# Side-chain changes in an antibody Fv against lipoate--protein ligase

The target is lipoate--protein ligase: MHGEYKVPGGKLVVADLRVHNGLLTDVRISGDFFLEPPEALDAINHALSGLPAEADEAQLSEAVARALPADAELFGFSPDAVAVVVRRALA

The starting Fv, numbered sequentially along each chain: VH: QVQLQQSGPRLVRPSQTLSLTCAISGDSVSSGNTIQSWIRQSPSRGLEWLGRTWLKSRWINDYAVSVKSRITVNPDTSRNQFTLQLNSVTPEDTALYYCAREEIPKNNILKYYWGQGTLVTVSS VL: QSALTQPASVSGSPGQSITISCTGTSSDFGYENDVSWYQQHPDKAPKVLLYDLNKRPSGVSSRFSGSKSGNTASLTISGLQAEDQADYHCSSRASPNNFVFGGGTKLTVL

Structure prediction before any mutation:
């Protein structure tokens, strides 16, 4: 399953994922955005894996935000942008 | 204070390799939140995006489909520069070549830098 | 041939408004608002005039505005000034890892 979202004022965010037994699996967020530290991307992917496929944008965004280190810096995207792109992949 | 300075040959023979260098001052080629690109301009095709290099967990290169089989863009952190290599050139590759750098902001204020341009002629 | 079609030239008088068009296919504009405009004076490198369809970098006058309707992006320059005489280029993201340009438009201020 595949979704794409060009963030207004930002960069392109891409989601590739699967759904197994109603849960998100094999989640990979990509795009020409940046985050610091770069390892935080793995934290985002891990936080989204195992969430219900029925999770709404608020639930998805909150899970992403919680997974990020307190001092993480995002360039060209946001937790809300990740939520949008995941919902687009599921539509 | 960020500046891009280009260097390289102005004349290249058909079938040879075109090599250009873009040196960065005032910041690092390996800075997060930056993308380095090559663009060329000719009377017949106007501006043409060629490719880019950028650092995430590893260096990533993206190339225009039209040149993907012939192009390499390489960062060089020790010299704080990035290069364009275009193989098997023909007269169709005659153009004004620009390097460029984009800084991706947290606050939505885009910063974008261009090199001075290098006119490369491909002829025998 | 460029992927995006622009008029070869446009002219206007000081104080007037003009619009430069940039037309492509739906796939050329597949990322709707990822459209940029560049201004290029003679013998100079291009500079970003607008990005993300209608956003201005620091130092760009509010006289420059951008919009899009269907597969046509438009640059509008209001209150034309002599220094606006230049070439104008559009670009768009055509795929996640590829960008295309228009052929350019020469603006003459009469």
């Amino acid at each position: 399953m595949h979704g794409e979202y060009k963030v207004p004022g930002g960069k392109l965010v891409v989601a590739d994922l699967r759904v197994h037994n109603g849960l998100l699996t094999d989640v990979r967020i990509s795009g020409d955005f940046f985050l610091e530290p770069p390892e935080a991307l793995d934290a985002i992917n891990h936080a989204l894996s195992g969430l219900p496929a029925e999770a709404d944008e608020a639930q998805l965004s909150e899970a992403v935000a919680r997974a990020l280190p307190a001092d993480a810096e995002l360039f060209g995207f946001s937790p809300d942008a990740v939520a949008v792109v995941v919902r687009r992949a599921l539509a | 204070q960020v500046q891009l300075q280009q260097s390289g040959p102005r004349l290249v023979r058909p079938s040879q390799t075109l090599s250009l260098t873009c040196a960065i001052s005032g910041d690092s080629v390996s800075s997060g939140n930056t993308i380095q690109s090559w663009i060329r301009q000719s009377p017949s095709r106007g501006l043409e995006w060629l490719g880019r290099t950028w650092l995430k967990s590893r260096w990533i290169n993206d190339y225009a489909v039209s040149v993907k089989s012939r192009i390499t863009v390489n960062p060089d952190t020790s010299r704080n520069q990035f290069t364009l290599q275009l193989n098997s050139v023909t007269p169709e590759d005659t153009a004004l070549y620009y390097c460029a750098r984009e800084e991706i902001p947290k606050n939505n204020i885009l910063k974008y830098y261009w090199g001075q341009g290098t006119l490369v002629t491909v002829s025998s | 041939q460029s992927a995006l079609t622009q008029p070869a030239s446009v002219s206007g008088s000081p104080g007037q408004s003009i619009t430069i068009s940039c037309t492509g296919t739906s796939s050329d504009f597949g990322y709707e608002n990822d459209v940029s405009w560049y201004q290029q004076h003679p013998d100079k490198a291009p500079k970003v005039l607008l990005y993300d369809l209608n956003k201005r970098p620091s130092g760009v006058s509010s006289r420059f505005s951008g919009s899009k309707s269907g597969n046509t992006a438009s640059l509008t320059i209001s209150g034309l000034q002599a220094e606006d005489q230049a070439d104008y280029h559009c670009s768009s993201r055509a795929s996640p890892n590829n960008f295309v340009f228009g052929g350019g438009t020469k603006l003459t201020v009469l």

All structures and binding outcomes here are computer predictions, not measurements.

1. Relative to the starting design, our first baseline, heavy-chain N33L with light-chain P96T is predicted to bind far worse. Heavy-chain Leu33 keeps the asparagine's contact with target Phe75 and adds target Phe34, while light-chain Thr96 trades packing against target Leu12 for a hydrogen bond to target Glu4. Elsewhere, heavy-chain Arg52, Lys56 and Ile104 lose packing against target Asp32, Phe34 and Phe75, respectively. These losses may outweigh the gains, but neither change can be blamed alone.

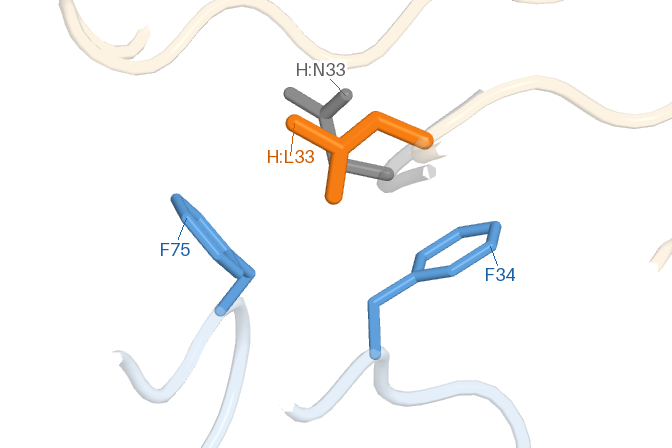
Heavy-chain N33L beside target Phe34 and Phe75, with the old side chain in gray, the new one in orange and target residues in blue. The close-ups each come from a single predicted structure, whose polar contacts are dashed; some don't hold up in repeat predictions, and the text doesn't count them.

2. If the heavy chain undergoes K106P, the complex is expected to form far less readily. Heavy-chain Lys106, in CDR-H3, lies against target Glu73 and Phe75 and forms a salt bridge with the glutamate. With proline, the model finds no reliable binding arrangement. Proline removes the charge and restricts the backbone, and either effect could matter.

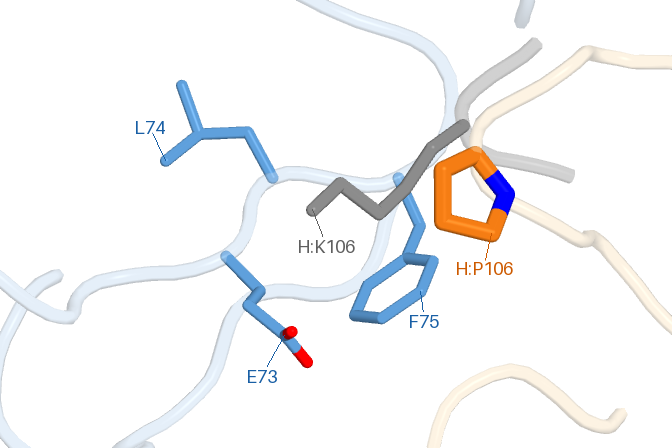
Heavy-chain K106P with target Glu73, Leu74 and Phe75.

3. According to the structural model, light-chain D34N with K55N greatly decreases binding. Light-chain Asn34 still rests against target Lys6, but light-chain Asn55 only grazes target Gly9, where the lysine packed. Packing also disappears between heavy-chain Arg52 and target Asp32, heavy-chain Asn108 and target Gly9, and light-chain Asp52 and target Pro8. Removing a negative charge beside a lysine may contribute, although the pair leaves this unresolved.

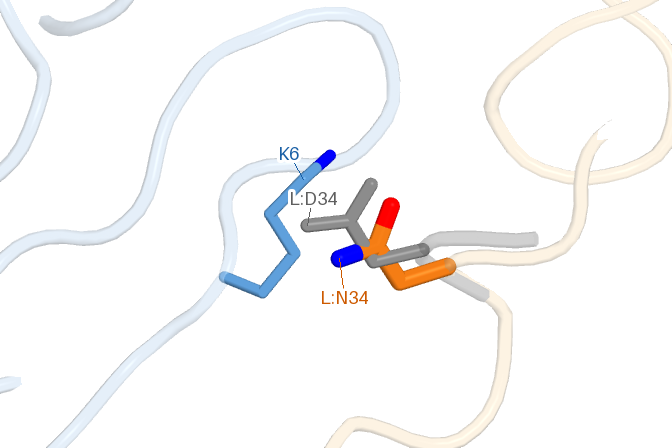
Light-chain D34N with target Lys6.

4. Compared with the baseline, heavy-chain P105G is predicted to bind about the same. This CDR-H3 proline only brushes target Phe75 and Gly76, and glycine brushes just the former. Heavy-chain Asn108 gains a hydrogen bond to the backbone of target Gly76, heavy-chain Lys56 leaves target Phe34, and light-chain Arg93 no longer sits near the like charge of target Lys11. These shifts may roughly cancel, and the change is not kept.

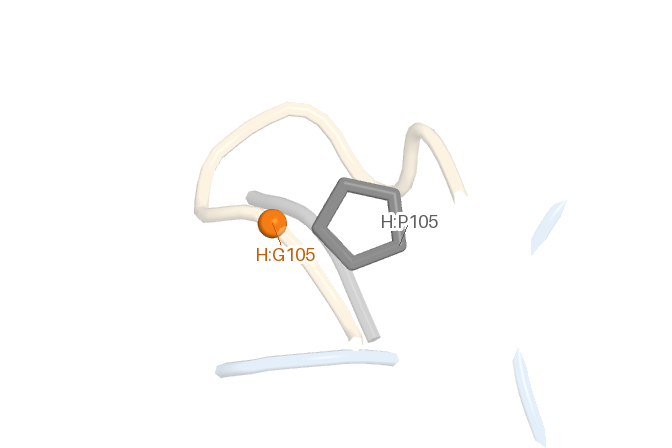
Heavy-chain P105G, with no target residue near enough to draw.

5. With heavy-chain K56N and light-chain R93P, the complex is predicted to form far less readily. In the baseline, heavy-chain Lys56 hydrogen-bonds to the backbone of target Gly31 and Phe33, and light-chain Arg93 forms a salt bridge with target Asp32. The variant docks differently, with heavy-chain Asn56 bonding to the backbone of target Ser49 and light-chain Pro93 meeting target Asn21 and Gly22. One or both original residues probably help hold the Fv at its site.

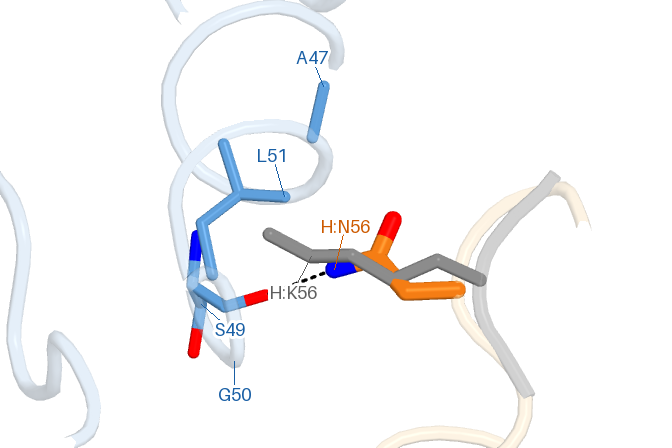
Heavy-chain K56N near target Ala47, Ser49, Gly50 and Leu51, with the old binder laid onto the new pose.

6. In the model, heavy-chain P105G with L110R increases binding. Heavy-chain Leu110 has no consistent partner, whereas arginine reaches from CDR-H3 to hydrogen-bond with the backbone of target Gly10, despite the positive target Lys11 nearby. Heavy-chain Asn108 again bonds to target Gly76, while heavy-chain Lys56 and light-chain Lys55 lose packing against target Phe34 and Gly9, respectively. Since P105G alone makes little difference, the arginine likely supplies the gain, perhaps helped by the glycine. Both changes enter the baseline.

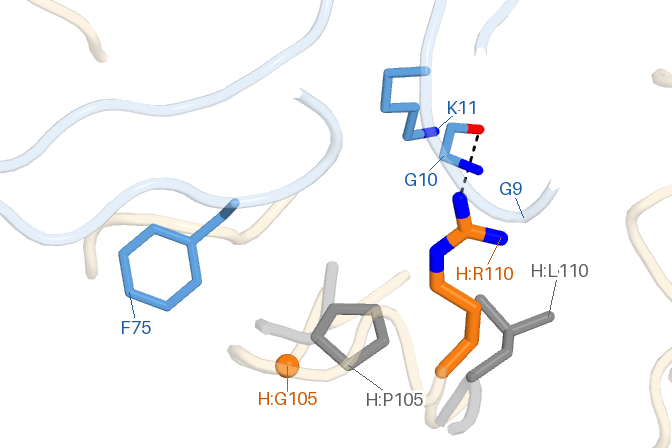
Heavy-chain L110R and P105G with target Gly9, Gly10, Lys11 and Phe75.

7. Against this new baseline, heavy-chain R110D is predicted to bind far worse. Aspartate might seem a natural partner for target Lys11, but it hardly reaches that residue and cannot donate arginine's hydrogen bond to target Gly10. Heavy-chain Asn108 also loses its bond to target Gly76, and heavy-chain Arg52 its packing against target Asp32. Reach and hydrogen bonding appear to matter more here than matching charges.

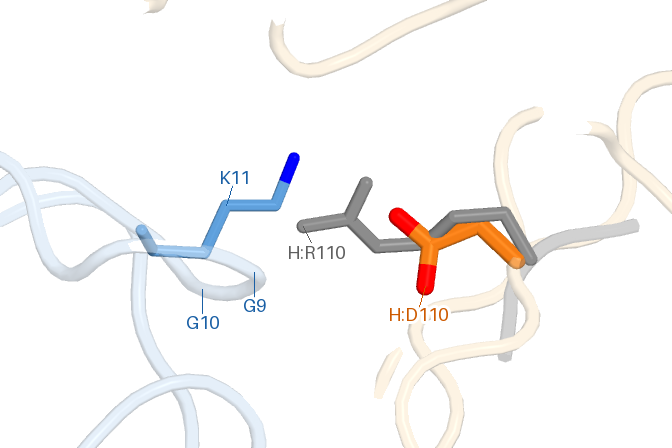
Heavy-chain R110D with target Gly9, Gly10 and Lys11.

8. If the heavy chain takes R52Y and G105I, the complex is expected to form far less readily. Heavy-chain Arg52, in CDR-H2, packs and forms a salt bridge with target Asp32, while the uncharged tyrosine finds no lasting contact. Heavy-chain Ile105 only skims target Phe75, as glycine does, and heavy-chain Lys106 stops packing against that ring. The missing salt bridge is a plausible cause, though it is not tested separately.

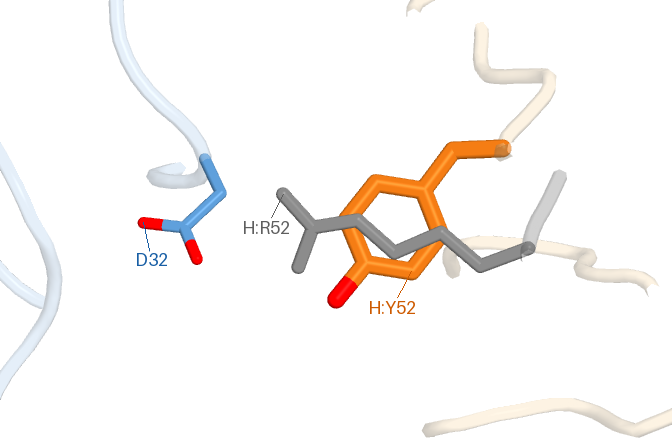
Heavy-chain R52Y with target Asp32.

9. According to the model, light-chain D52K sharply decreases binding. Light-chain Asp52, in CDR-L2, makes a salt bridge with target Lys6 and a hydrogen bond to the backbone of target Gly9. The variant cannot be placed on the target with confidence, so its contacts are unknown. Reversing the charge would be expected to turn attraction into repulsion.

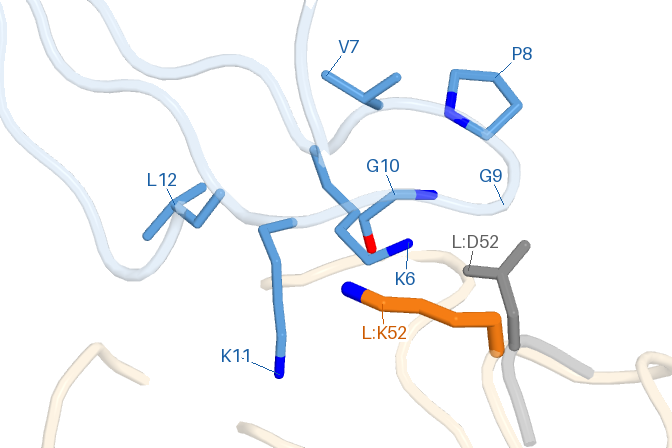
Light-chain D52K laid onto the earlier design's pose, beside target residues Lys6 through Leu12.

10. Relative to the baseline, heavy-chain K106L is predicted to bind far worse. Leucine preserves the packing against target Glu73 and Phe75 but cannot form the salt bridge. This is a cleaner comparison than the proline in variant 2, because the charge goes while the packing stays. Together, the two variants suggest that this position needs its positive charge.

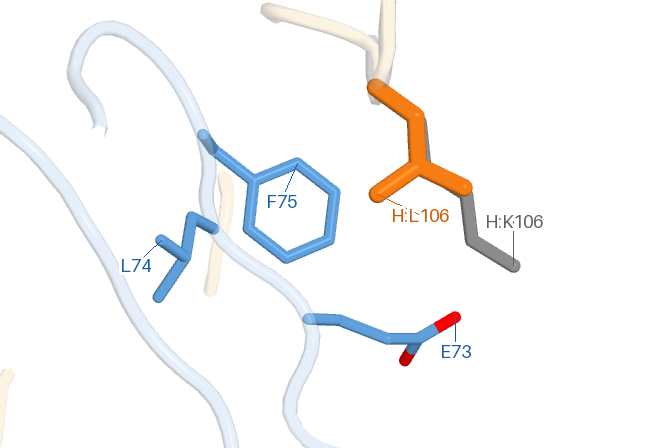
Heavy-chain K106L with target Glu73, Leu74 and Phe75.

11. With heavy-chain S57T, the complex is predicted to form more readily. Heavy-chain Ser57, in CDR-H2, scarcely reaches Pro38 in a target helix, whereas threonine packs against it. Threonine keeps the hydroxyl and adds a methyl group, which plausibly suits the nonpolar proline ring. The change joins the baseline.

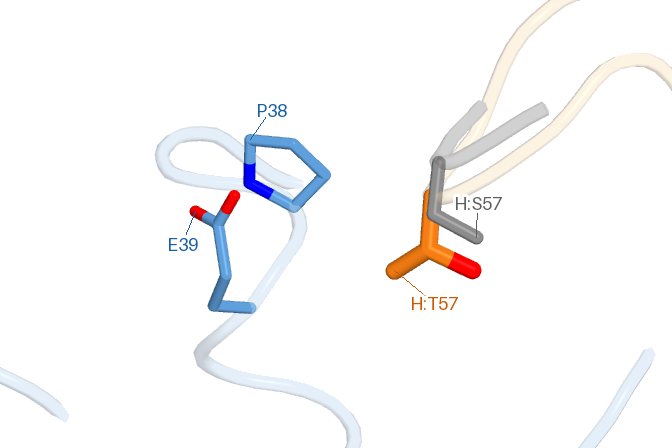
Heavy-chain S57T with target Pro38 and Glu39.

12. In the structural model, heavy-chain I35L with R52N greatly decreases binding. Heavy-chain Ile35, in CDR-H1, sits against target Phe34, but the differently branched leucine makes only glancing contact with target Phe34 and Asp32. Heavy-chain Asn52 loses the salt bridge to target Asp32 and finds no steady replacement. Packing also shifts around target Glu4, Lys6 and Gly9. As in variant 8, losing the arginine is a likely cause, but a second change clouds the inference.

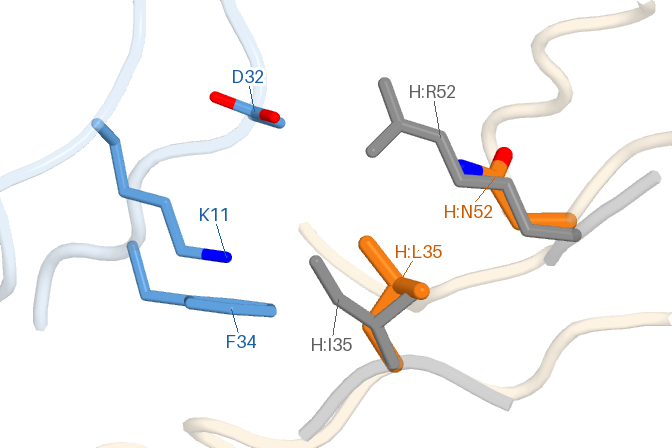
Heavy-chain I35L and R52N with target Lys11, Asp32 and Phe34.

13. Compared with the baseline, heavy-chain R110E is predicted to bind worse. Glutamate, longer than the aspartate of variant 7, does form a salt bridge with target Lys11. However, it gives up the arginine's hydrogen bonds, which in this baseline reach the backbone of both target Gly9 and Gly10. Those bonds seem to be worth more than the new charge pair.

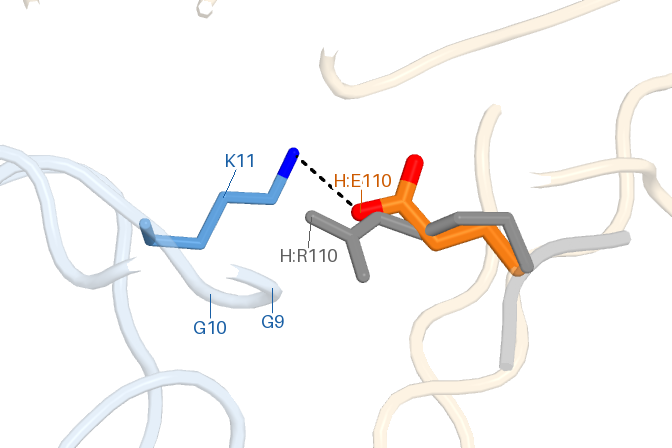
Heavy-chain R110E with target Gly9, Gly10 and Lys11.

14. If the Fv undergoes heavy-chain K56R and light-chain D34S, the complex is expected to form far less readily. In the baseline, heavy-chain Lys56 bonds to the backbone of target Gly31 and Phe33, and light-chain Asp34 lies against target Lys6. The variant yields no dependable pose, so its contacts cannot explain the result. Arginine's broader tip may fit poorly, or the light-chain acid may be missed, as is also possible in variant 3.

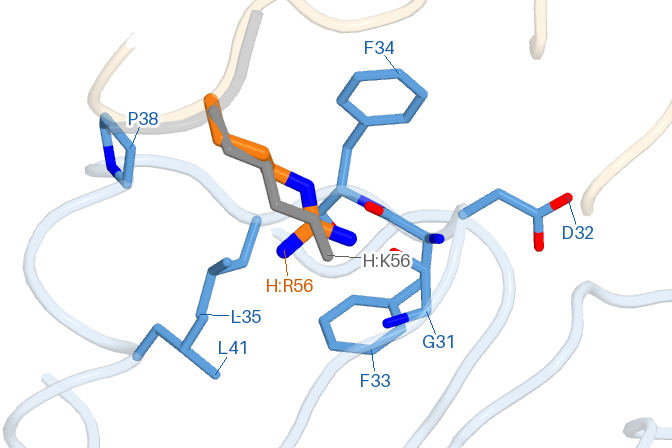
Heavy-chain K56R laid onto the earlier design's pose, near target Gly31 through Leu35, Pro38 and Leu41.

15. According to the model, heavy-chain W54Y increases binding. In CDR-H2, tyrosine packs against target Asp32 and Phe34 just as tryptophan does, while nearby heavy-chain Lys56 shifts its packing from target Phe33 to Phe34. The smaller ring may let the loop settle more comfortably, but such similar contacts do not clearly explain the gain. The change is carried forward.

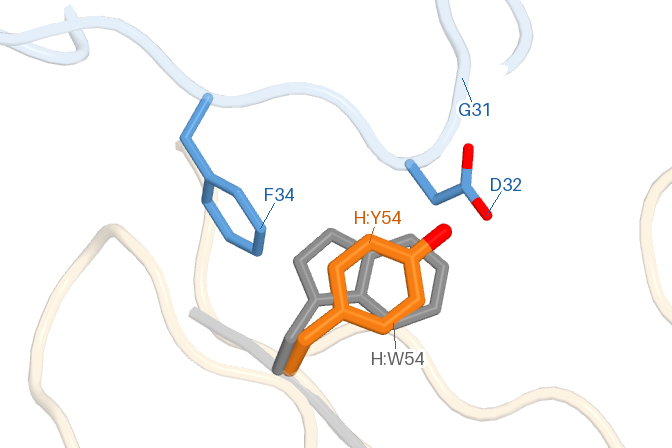
Heavy-chain W54Y with target Gly31, Asp32 and Phe34.

16. Relative to the baseline, light-chain N54S is predicted to bind about the same. Neither side chain at this CDR-L2 position keeps contact with the target, which probably explains the tolerance. Neighbouring light-chain Lys55 regains packing against target Gly9 without evident benefit, and the change is not kept.

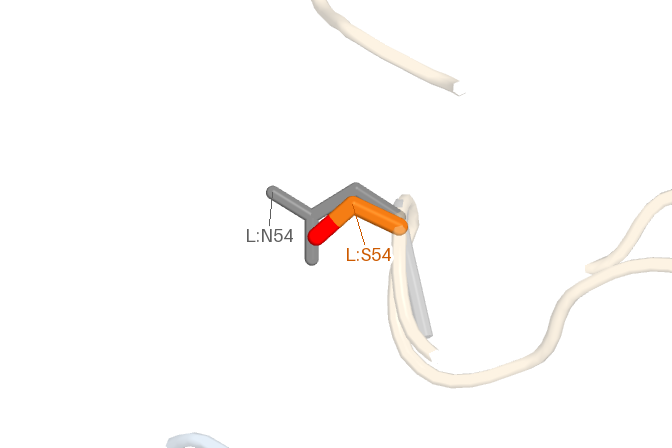
Light-chain N54S, with no target residue near enough to draw.

The best design overall is variant 15, which carries heavy-chain W54Y, S57T, P105G and L110R with the original light chain. Its interface is modelled with confidence, and it is predicted to bind far better than the start.

Its sequence is: VH: QVQLQQSGPRLVRPSQTLSLTCAISGDSVSSGNTIQSWIRQSPSRGLEWLGRTYLKTRWINDYAVSVKSRITVNPDTSRNQFTLQLNSVTPEDTALYYCAREEIGKNNIRKYYWGQGTLVTVSS VL: QSALTQPASVSGSPGQSITISCTGTSSDFGYENDVSWYQQHPDKAPKVLLYDLNKRPSGVSSRFSGSKSGNTASLTISGLQAEDQADYHCSSRASPNNFVFGGGTKLTVL

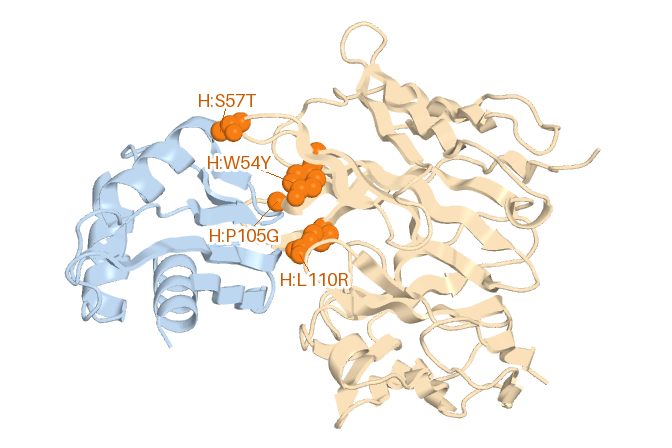
The whole final complex, with the target in pale blue, the binder in pale orange and the side chains that differ from the start as orange spheres.

For this target, the predictions favor a binder that keeps its salt bridges. The clearest cases are a positive heavy-chain Lys106 for target Glu73 and a negative light-chain Asp52 for target Lys6. Paired changes suggest also keeping heavy-chain Arg52 and light-chain Arg93 at target Asp32, and light-chain Asp34 beside target Lys6. Heavy-chain Glu102 pairs with target Lys11 but is untested.

They also favor long hydrogen-bond donors facing the target's backbone: heavy-chain Arg110 at target Gly9 and Gly10 and, less certainly, heavy-chain Lys56 at target Gly31 and Phe33. Nonpolar heavy-chain Ile35 and Ile104 cover target Phe34, alongside heavy-chain position 54, where tyrosine is preferred to tryptophan. Threonine is preferred to serine at heavy-chain position 57, although its packing against target Pro38 is not among the final model's main contacts.

The predictions argue against neutralizing or reversing the salt-bridging residues, even when packing survives, and against placing an acid at heavy-chain position 110 merely because a target lysine is near. A new contact should always be weighed against the ones it displaces.